Client: The target is a bacterial ATP-binding protein: MAPETKHLEVTLDTHVESVNLAEEMCVRVAEAAGFNEDECYRIGMSVREGVINAFHYGNQEKPEKKIHLEIELTEERMIIHVLDEGRGFRLTDVPDPLAQENLLSTSGRGIFLMKAFMDEFDVHPGKTGGAELVMAKRLPPLGNPTNNRNGSASNSGAPHQEA

The starting nanobody, numbered sequentially along its chain, is: QWQLVESGGGLVQAGGSLRLSCTASGFTSIPNMMGWYRQTAGNEREWVAFIFELGVTLYADSVEGRFTISRDNAKNTVYLQMNSLKPEDTAVYYCAAEQEDYDTGYYYNYWGQGTPVTVSS

Predicted structure:
């Protein structure tokens, strides 16, 4: 069996606009893969947080460094890799995301949100010298999507999203 | 500049209901995320429910199915409808908001002062 895997690699500048670009690319791939609007929002926000972490924590906003985005679409999952060129990244180095902060932060909430929104999340040393964030979401089932609901847990109300 | 004003806390019997409100004031735009945390004496704050742009919600396992978060964007107000309350839900409930500065990619976090909820057995 020859599994059908699609792969996209993009090198982005260490620039805040790379956050928007990465989000847009991943959302378009997710839409093509059949994710509903709620799932696409969750994927897009997770990508946004991952690239923000690479921009702020990994590369420390240094313009000479790059952010590497890899998107894999397998038969079962959409997998997103965000690699920076920084000094490495450990979850224990992130301030408590639930602590009271009224100042600028690259929020530890990004890690929390990625874990909450995606089916899989991991961080480890990357091939580009810094950290690699890996996120994945299972593709919707063919012919029987559960994607008619928005992200709300409530069981009544009409979803406004297309199904 | 952002202020979060909670209301609706109080004393209620187990099995009862309360509705908390949190109004953001001093604002020109709706926060990216609003939500609720709670804290019991001697413990860290734990998250309860969040609502994001486009109405995407998250709930802690301990409250899912019993609590409902909603937002009225015209009033910049978030509500937490708490049903089937248990003594374990006794806590100080804090409203929280998060707003991204899209020019820099940094987030600002805001907290309310908290509203006590006591669920008696």
């Amino acid at each position: 069996m020859a599994p059908e895997t699609k792969h996209l690699e993009v090198t982005l500048d260490t620039h805040v606009e790379s956050v928007n670009l990465a989000e847009e690319m991943c959302v378009r791939v997710a839409e093509a893969a059949g994710f509903n609007e709620d799932e696409c929002y969750r994927i897009g926000m997770s990508v946004r947080e991952g690239v923000i972490n690479a921009f702020h924590y990994g590369n420390q906003e240094k313009p000479e460094k790059k952010i590497h985005l890899e998107i894999e679409l397998t038969e079962e999952r959409m997998i997103i890799h965000v690699l920076d060129e920084g000094r490495g990244f450990r979850l224990t180095d992130v301030p408590d995301p639930l602590a009271q902060e009224n100042l600028l932060s690259t929020s530890g909430r990004g890690i929390f949100l990625m874990k909450a929104f995606m089916d899989e999340f991991d961080v480890h040393p990357g091939k580009t010298g810094g950290a690699e964030l890996v996120m994945a979401k299972r593709l919707p089932p063919l012919g029987n999507p559960t994607n008619n609901r928005n992200g709300s847990a409530s069981n009544s109300g009409a979803p406004h999203q297309e199904a | 500049q952002w202020q979060l004003v909670e209301s609706g806390g109080g004393l209620v019997q187990a099995g009862g209901s309360l509705r908390l409100s949190c109004t953001a004031s001093g604002f020109t735009s709706i926060p990216n995320m609003m939500g609720w945390y709670r804290q019991t004496a001697g413990n860290e704050r734990e998250w309860v429910a969040f609502i994001f742009e486009l109405g995407v919600t998250l709930y802690a396992d301990s409250v899912e199915g019993r609590f409902t978060i909603s937002r009225d964007n015209a009033k910049n107000t978030v509500y937490l409808q708490m049903n089937s309350l248990k003594p374990e839900d006794t806590a100080v409930y804090y409203c929280a908001a998060e707003q991204e500065d899209y020019d820099t990619g940094y987030y600002y976090n805001y907290w309310g002062q908290g509203t006590p909820v006591t669920v008696s057995s």

Consultant: Every structure here, and every gain, loss or tie, is a computed estimate rather than a measurement.

Client: How does p.Leu58Ile in CDR2 fare?

Consultant: It underperforms the starting design, our baseline, in silico. Binder Leu58 rests against target Ala116 and Phe117, whereas the isoleucine candidate has no dependable placement. Both side chains are hydrophobic, so branching nearer the backbone may fit this helical patch poorly.

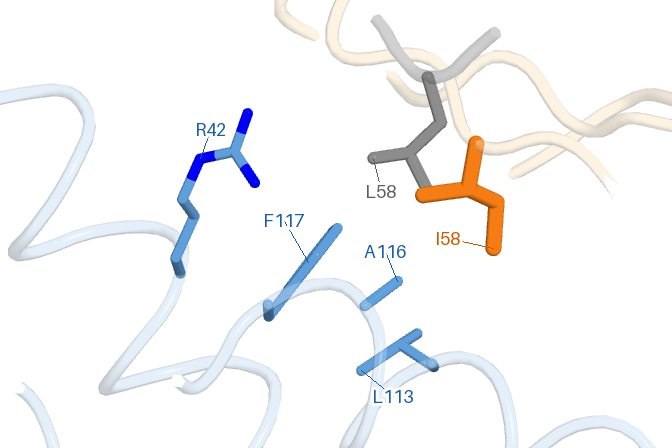
The p.Leu58Ile change, old side chain gray and new orange, with target Ala116 and Phe117 in blue. Dashes in these pictures mark polar contacts in a single prediction; the text goes by what most predictions agree on, which may be fewer bonds.

Client: What about p.Tyr106Phe in CDR3?

Consultant: It is a far poorer predicted binder. Binder Tyr106 touches target His56, Leu104 and Ser105 and hydrogen-bonds to target Glu61. Phenylalanine lacks only the hydroxyl, yet the complex becomes uncertain, suggesting that this polar group matters in the starting arrangement.

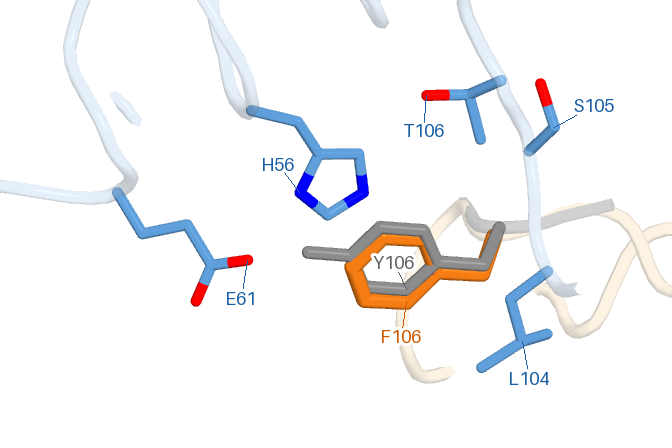
The p.Tyr106Phe change with target His56, Glu61 and Leu104.

Client: And next door, p.Tyr107Leu?

Consultant: By the model, it is much less likely to bind. Binder Tyr107 lies against target Glu49 and Ile52, hydrogen-bonding to the glutamate. Leucine offers neither a flat ring nor a polar group, which may be why no convincing complex emerges.

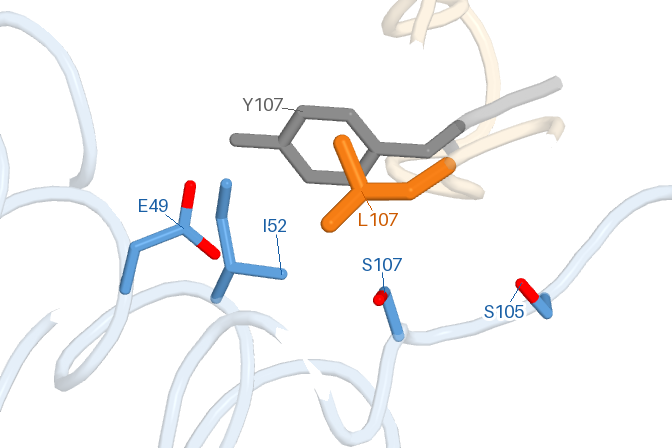
The p.Tyr107Leu change overlaid on the baseline pose, with target Glu49 and Ile52.

Client: What does p.Tyr107Asp do?

Consultant: It underperforms heavily in silico, with no trustworthy placement. Aspartate is polar, but probably too short to replace the ring against target Ile52, and its negative charge may repel target Glu49.

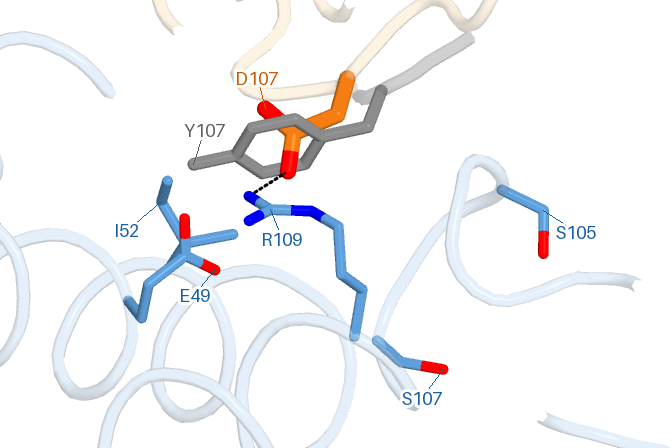
The p.Tyr107Asp change with target Glu49, Ile52 and Arg109.

Client: How about p.Thr104Ile, also in CDR3?

Consultant: The candidate is a poorer predicted binder. Binder Thr104 makes a backbone hydrogen bond with target His56, while isoleucine's contacts cannot be established. Isoleucine has the same backbone groups, so that bond alone does not explain the loss.

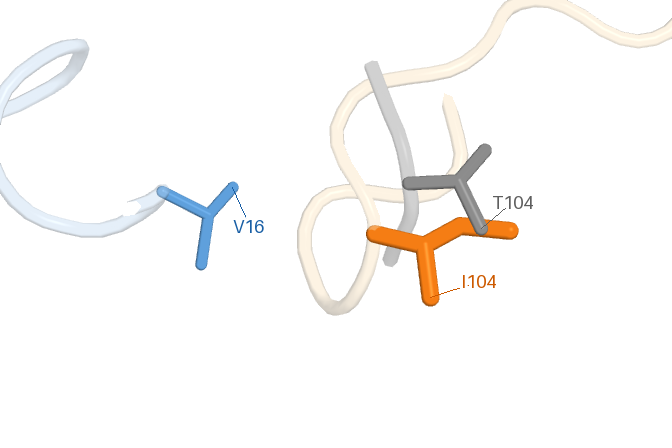
The p.Thr104Ile change with target Val16.

Client: And p.Glu100Val in the same loop?

Consultant: The model makes it less likely to bind. Binder Glu100 forms a salt bridge with target Arg48. Valine has no charge to pair with arginine, a plausible reason why the docking becomes uncertain.

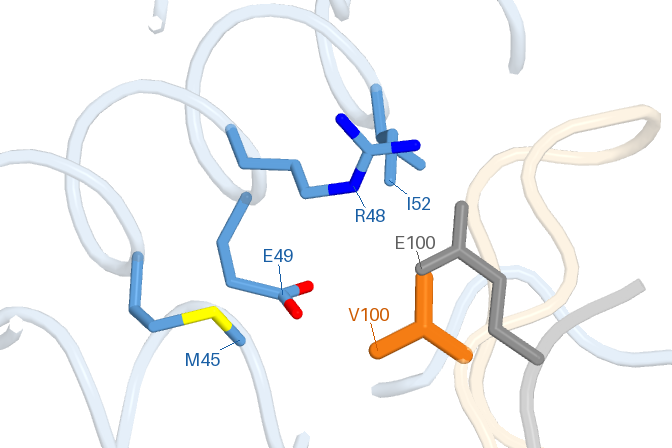
The p.Glu100Val change overlaid on the baseline pose, with target Arg48 and Glu49.

Client: Back in CDR2, what of p.Leu54Lys?

Consultant: It outperforms the baseline in silico and is carried forward. Like the leucine, binder Lys54 leans on target Tyr41, though the nanobody shifts. Lysine may lay its carbon chain along the ring while its charged tip stays in water, but the unchanged partner leaves the gain unexplained.

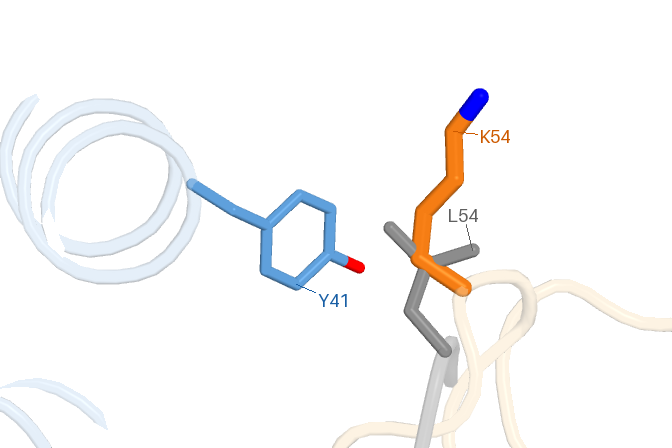
The p.Leu54Lys change with target Tyr41.

Client: On that baseline, how does p.Leu58Gln do?

Consultant: Predicted binding is far poorer. Binder Leu58 now sits against target Phe112, Ala116 and Phe117. The glutamine candidate finds no reliable position, probably because burying an amide on this nonpolar surface is costly.

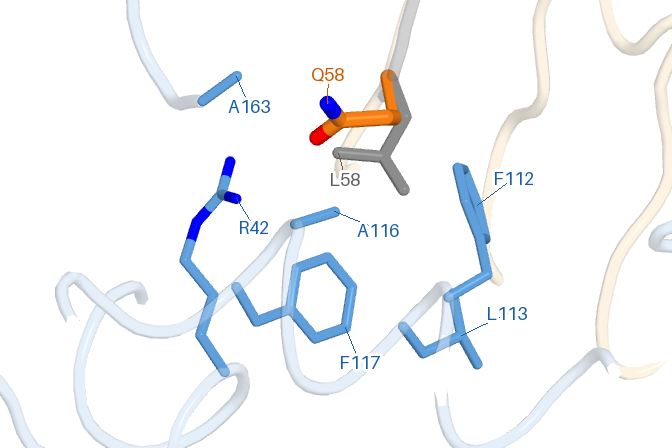
The p.Leu58Gln change overlaid on the baseline pose, with target Phe112, Ala116 and Phe117.

Client: And p.Leu58Tyr?

Consultant: It underperforms by a wide margin in silico, leaving its contacts unresolved. Tyrosine may be too bulky between target Phe112 and Phe117. Taken with isoleucine and glutamine, this suggests the patch selects for shape as well as hydrophobicity.

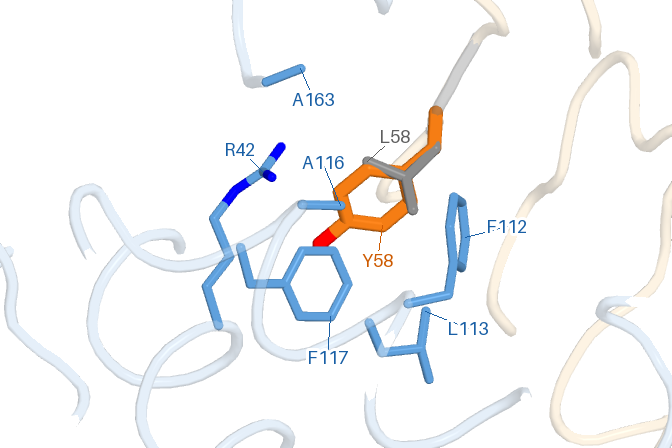
The p.Leu58Tyr change overlaid on the baseline pose, with target Phe112, Ala116 and Phe117.

Client: What happens with p.Phe52Arg in CDR2?

Consultant: Binding becomes much less likely, by the model. Binder Phe52 nestles among target Tyr41, Leu113 and Phe117. Arginine yields no credible complex, presumably because it brings a charge into a largely hydrophobic cluster.

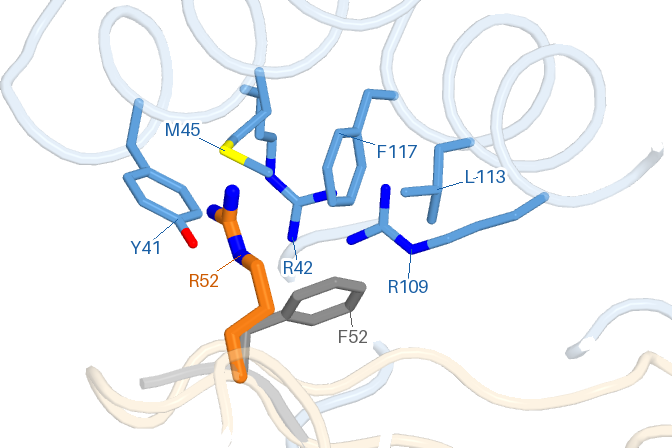
The p.Phe52Arg change overlaid on the baseline pose, with target Tyr41, Leu113 and Phe117.

Client: How does p.Tyr107His compare?

Consultant: It roughly ties in silico, so tyrosine stays. In this baseline, binder Tyr107 touches target Glu49, Ile52 and Arg109, hydrogen-bonding to both charged residues. Histidine keeps those bonds but rests against target Thr106. As the nanobody shifts, its Val56 reaches target Arg42 and its Leu58 leaves target Phe112. A polar ring seems to supply what leucine and aspartate lack.

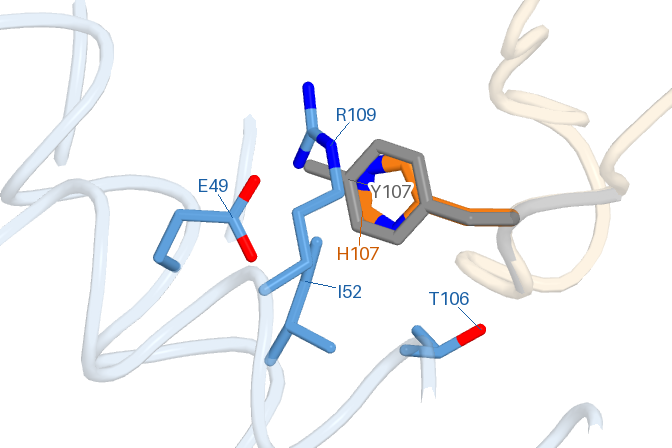
The p.Tyr107His change with target Glu49, Thr106 and Arg109.

Client: What about p.Thr104Gly?

Consultant: This is a poorer predicted binder. The backbone bond to target His56 disappears, and glycine holds no lasting contact. The nanobody moves, and its Tyr102 loses target Arg48. Since isoleucine also underperforms, threonine's small polar side chain may help shape the loop.

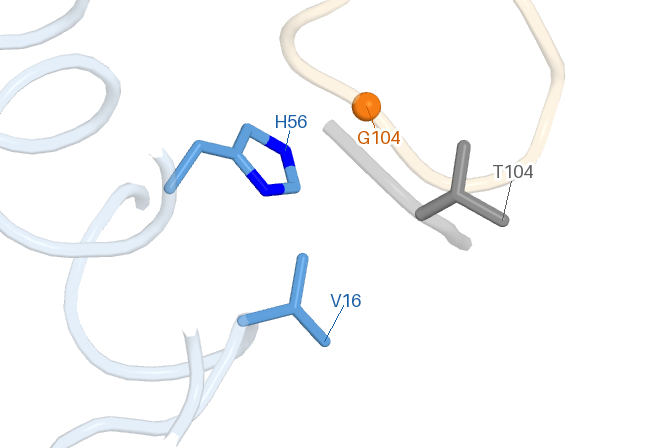
The p.Thr104Gly change with target Val16 and His56.

Client: And p.Glu98Asp in CDR3?

Consultant: It is about as likely to bind, by the model, and is not kept. The shorter acid preserves the contact and salt bridge with target Arg109, so charge seems to matter more than reach. A shift brings binder Val56 against target Arg42 and gives binder Thr57 a backbone hydrogen bond to it, without net benefit.

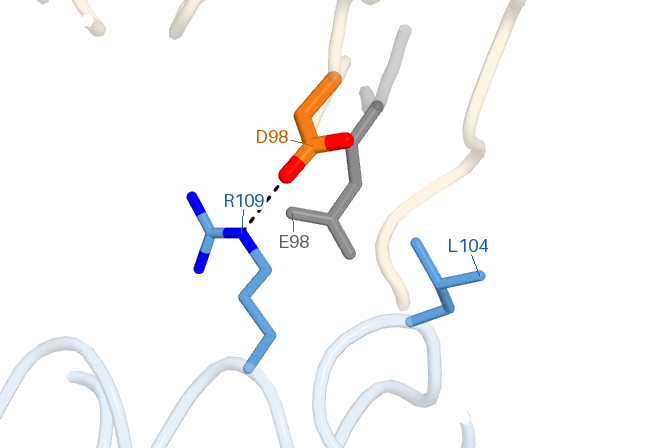
The p.Glu98Asp change with target Leu104 and Arg109.

Client: What does p.Val56Arg do in CDR2?

Consultant: It greatly underperforms in silico. Binder Val56 tucks against target Tyr41 and Phe117, while the arginine candidate cannot be placed reliably. A long, positive side chain may crowd those rings and repel nearby target Arg42.

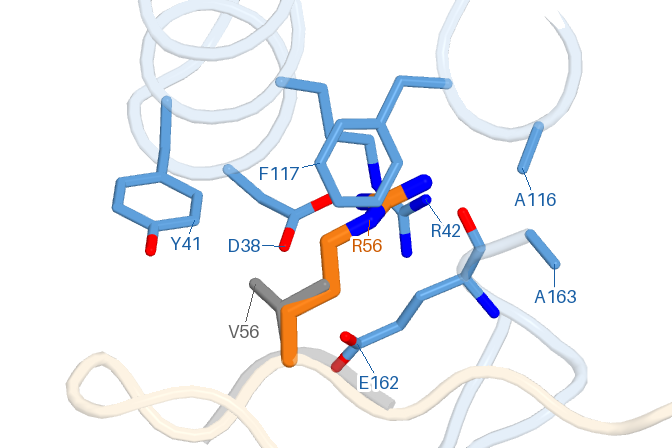
The p.Val56Arg change overlaid on the baseline pose, with target Tyr41, Arg42 and Phe117.

Client: And p.Gly105Leu in CDR3?

Consultant: It is a far better predicted binder and becomes the baseline. Binder Gly105 offers only a backbone hydrogen bond to target His56. Leucine keeps it and fits against target Val16, Val19, Ile52, Phe55 and His56. The nanobody shifts, and its Val56 and Thr57 engage target Arg42. Those Arg42 contacts also appear in the neutral p.Glu98Asp, so covering the mostly hydrophobic patch is the likelier source of the gain.

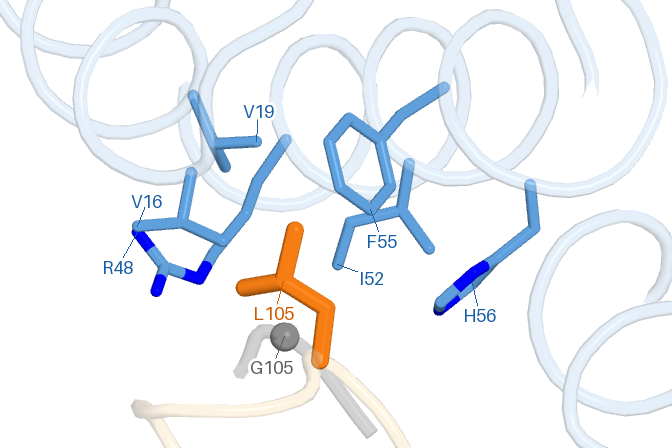
The p.Gly105Leu change with target Val16, Val19, Ile52, Phe55 and His56.

Client: With binder Leu105 in place, how does p.Tyr107His fare?

Consultant: Predicted binding is about level, and tyrosine stays. Binder Tyr107 now touches and hydrogen-bonds to target Glu49 and Arg109, with a backbone bond to target Thr106. Histidine only leans on that arginine, and binder Glu100 comes close to the like-charged target Glu49. These contacts do not explain the tie, but the hydrogen bonds appear dispensable here.

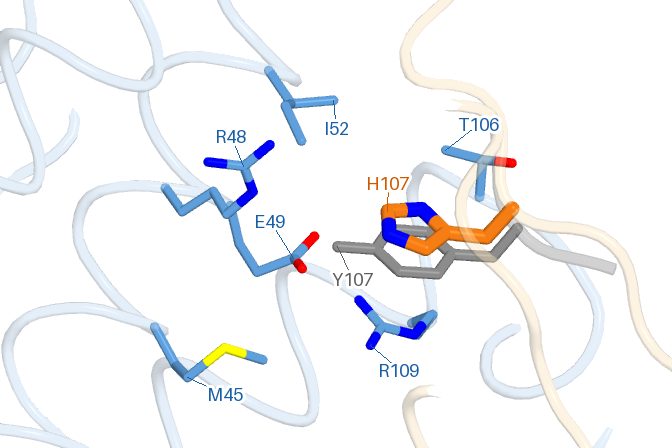
The p.Tyr107His change with target Glu49, Ile52, Thr106 and Arg109.

Client: What about p.Tyr106Pro?

Consultant: The model finds it far less likely to bind. Binder Tyr106 now rests only against target His56, and proline leaves no well-defined complex. Besides removing the aromatic ring, proline restricts the backbone and may dislodge neighbouring binder Leu105.

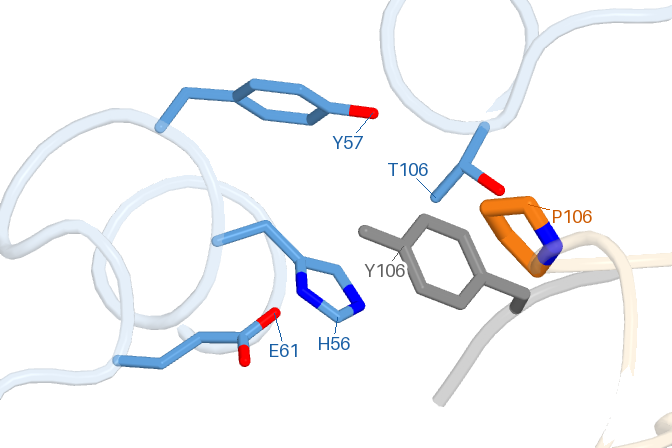
The p.Tyr106Pro change overlaid on the baseline pose, with target His56, Tyr57 and Glu61.

Client: Which design comes out best overall?

Consultant: The one carrying p.Leu54Lys + p.Gly105Leu far outperforms the start in silico, though its interface is predicted with only moderate confidence: QWQLVESGGGLVQAGGSLRLSCTASGFTSIPNMMGWYRQTAGNEREWVAFIFEKGVTLYADSVEGRFTISRDNAKNTVYLQMNSLKPEDTAVYYCAAEQEDYDTLYYYNYWGQGTPVTVSS

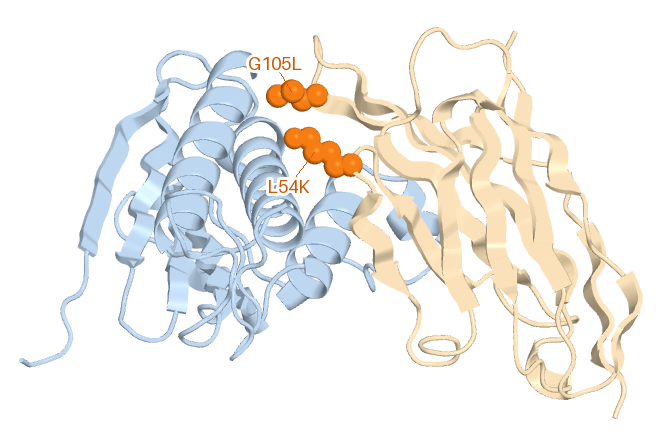
The whole complex, target pale blue and binder pale orange, with p.Leu54Lys + p.Gly105Leu as orange spheres.

Client: So what does this target want from a binder?

Consultant: The predictions favor covering two hydrophobic areas. Binder Leu105 fills the one around target Val16, Val19, Ile52 and Phe55. Binder Phe52, Val56 and Leu58 cover the other, around target Tyr41, Phe112 and Phe117, with lysine preferred to leucine at adjacent binder position 54.

In the binder's CDR3, they favor acids at 98 and 100, facing target Arg109 and Arg48 respectively, with either length tolerated at 98. They also favor threonine at 104, tyrosine at 106, and a polar ring, tyrosine or histidine, at 107.

They disfavor arginine at binder positions 52 and 56, polar or differently shaped replacements for Leu58, removing the charge at 100 or the ring at 107, and disturbing the residues on either side of Leu105.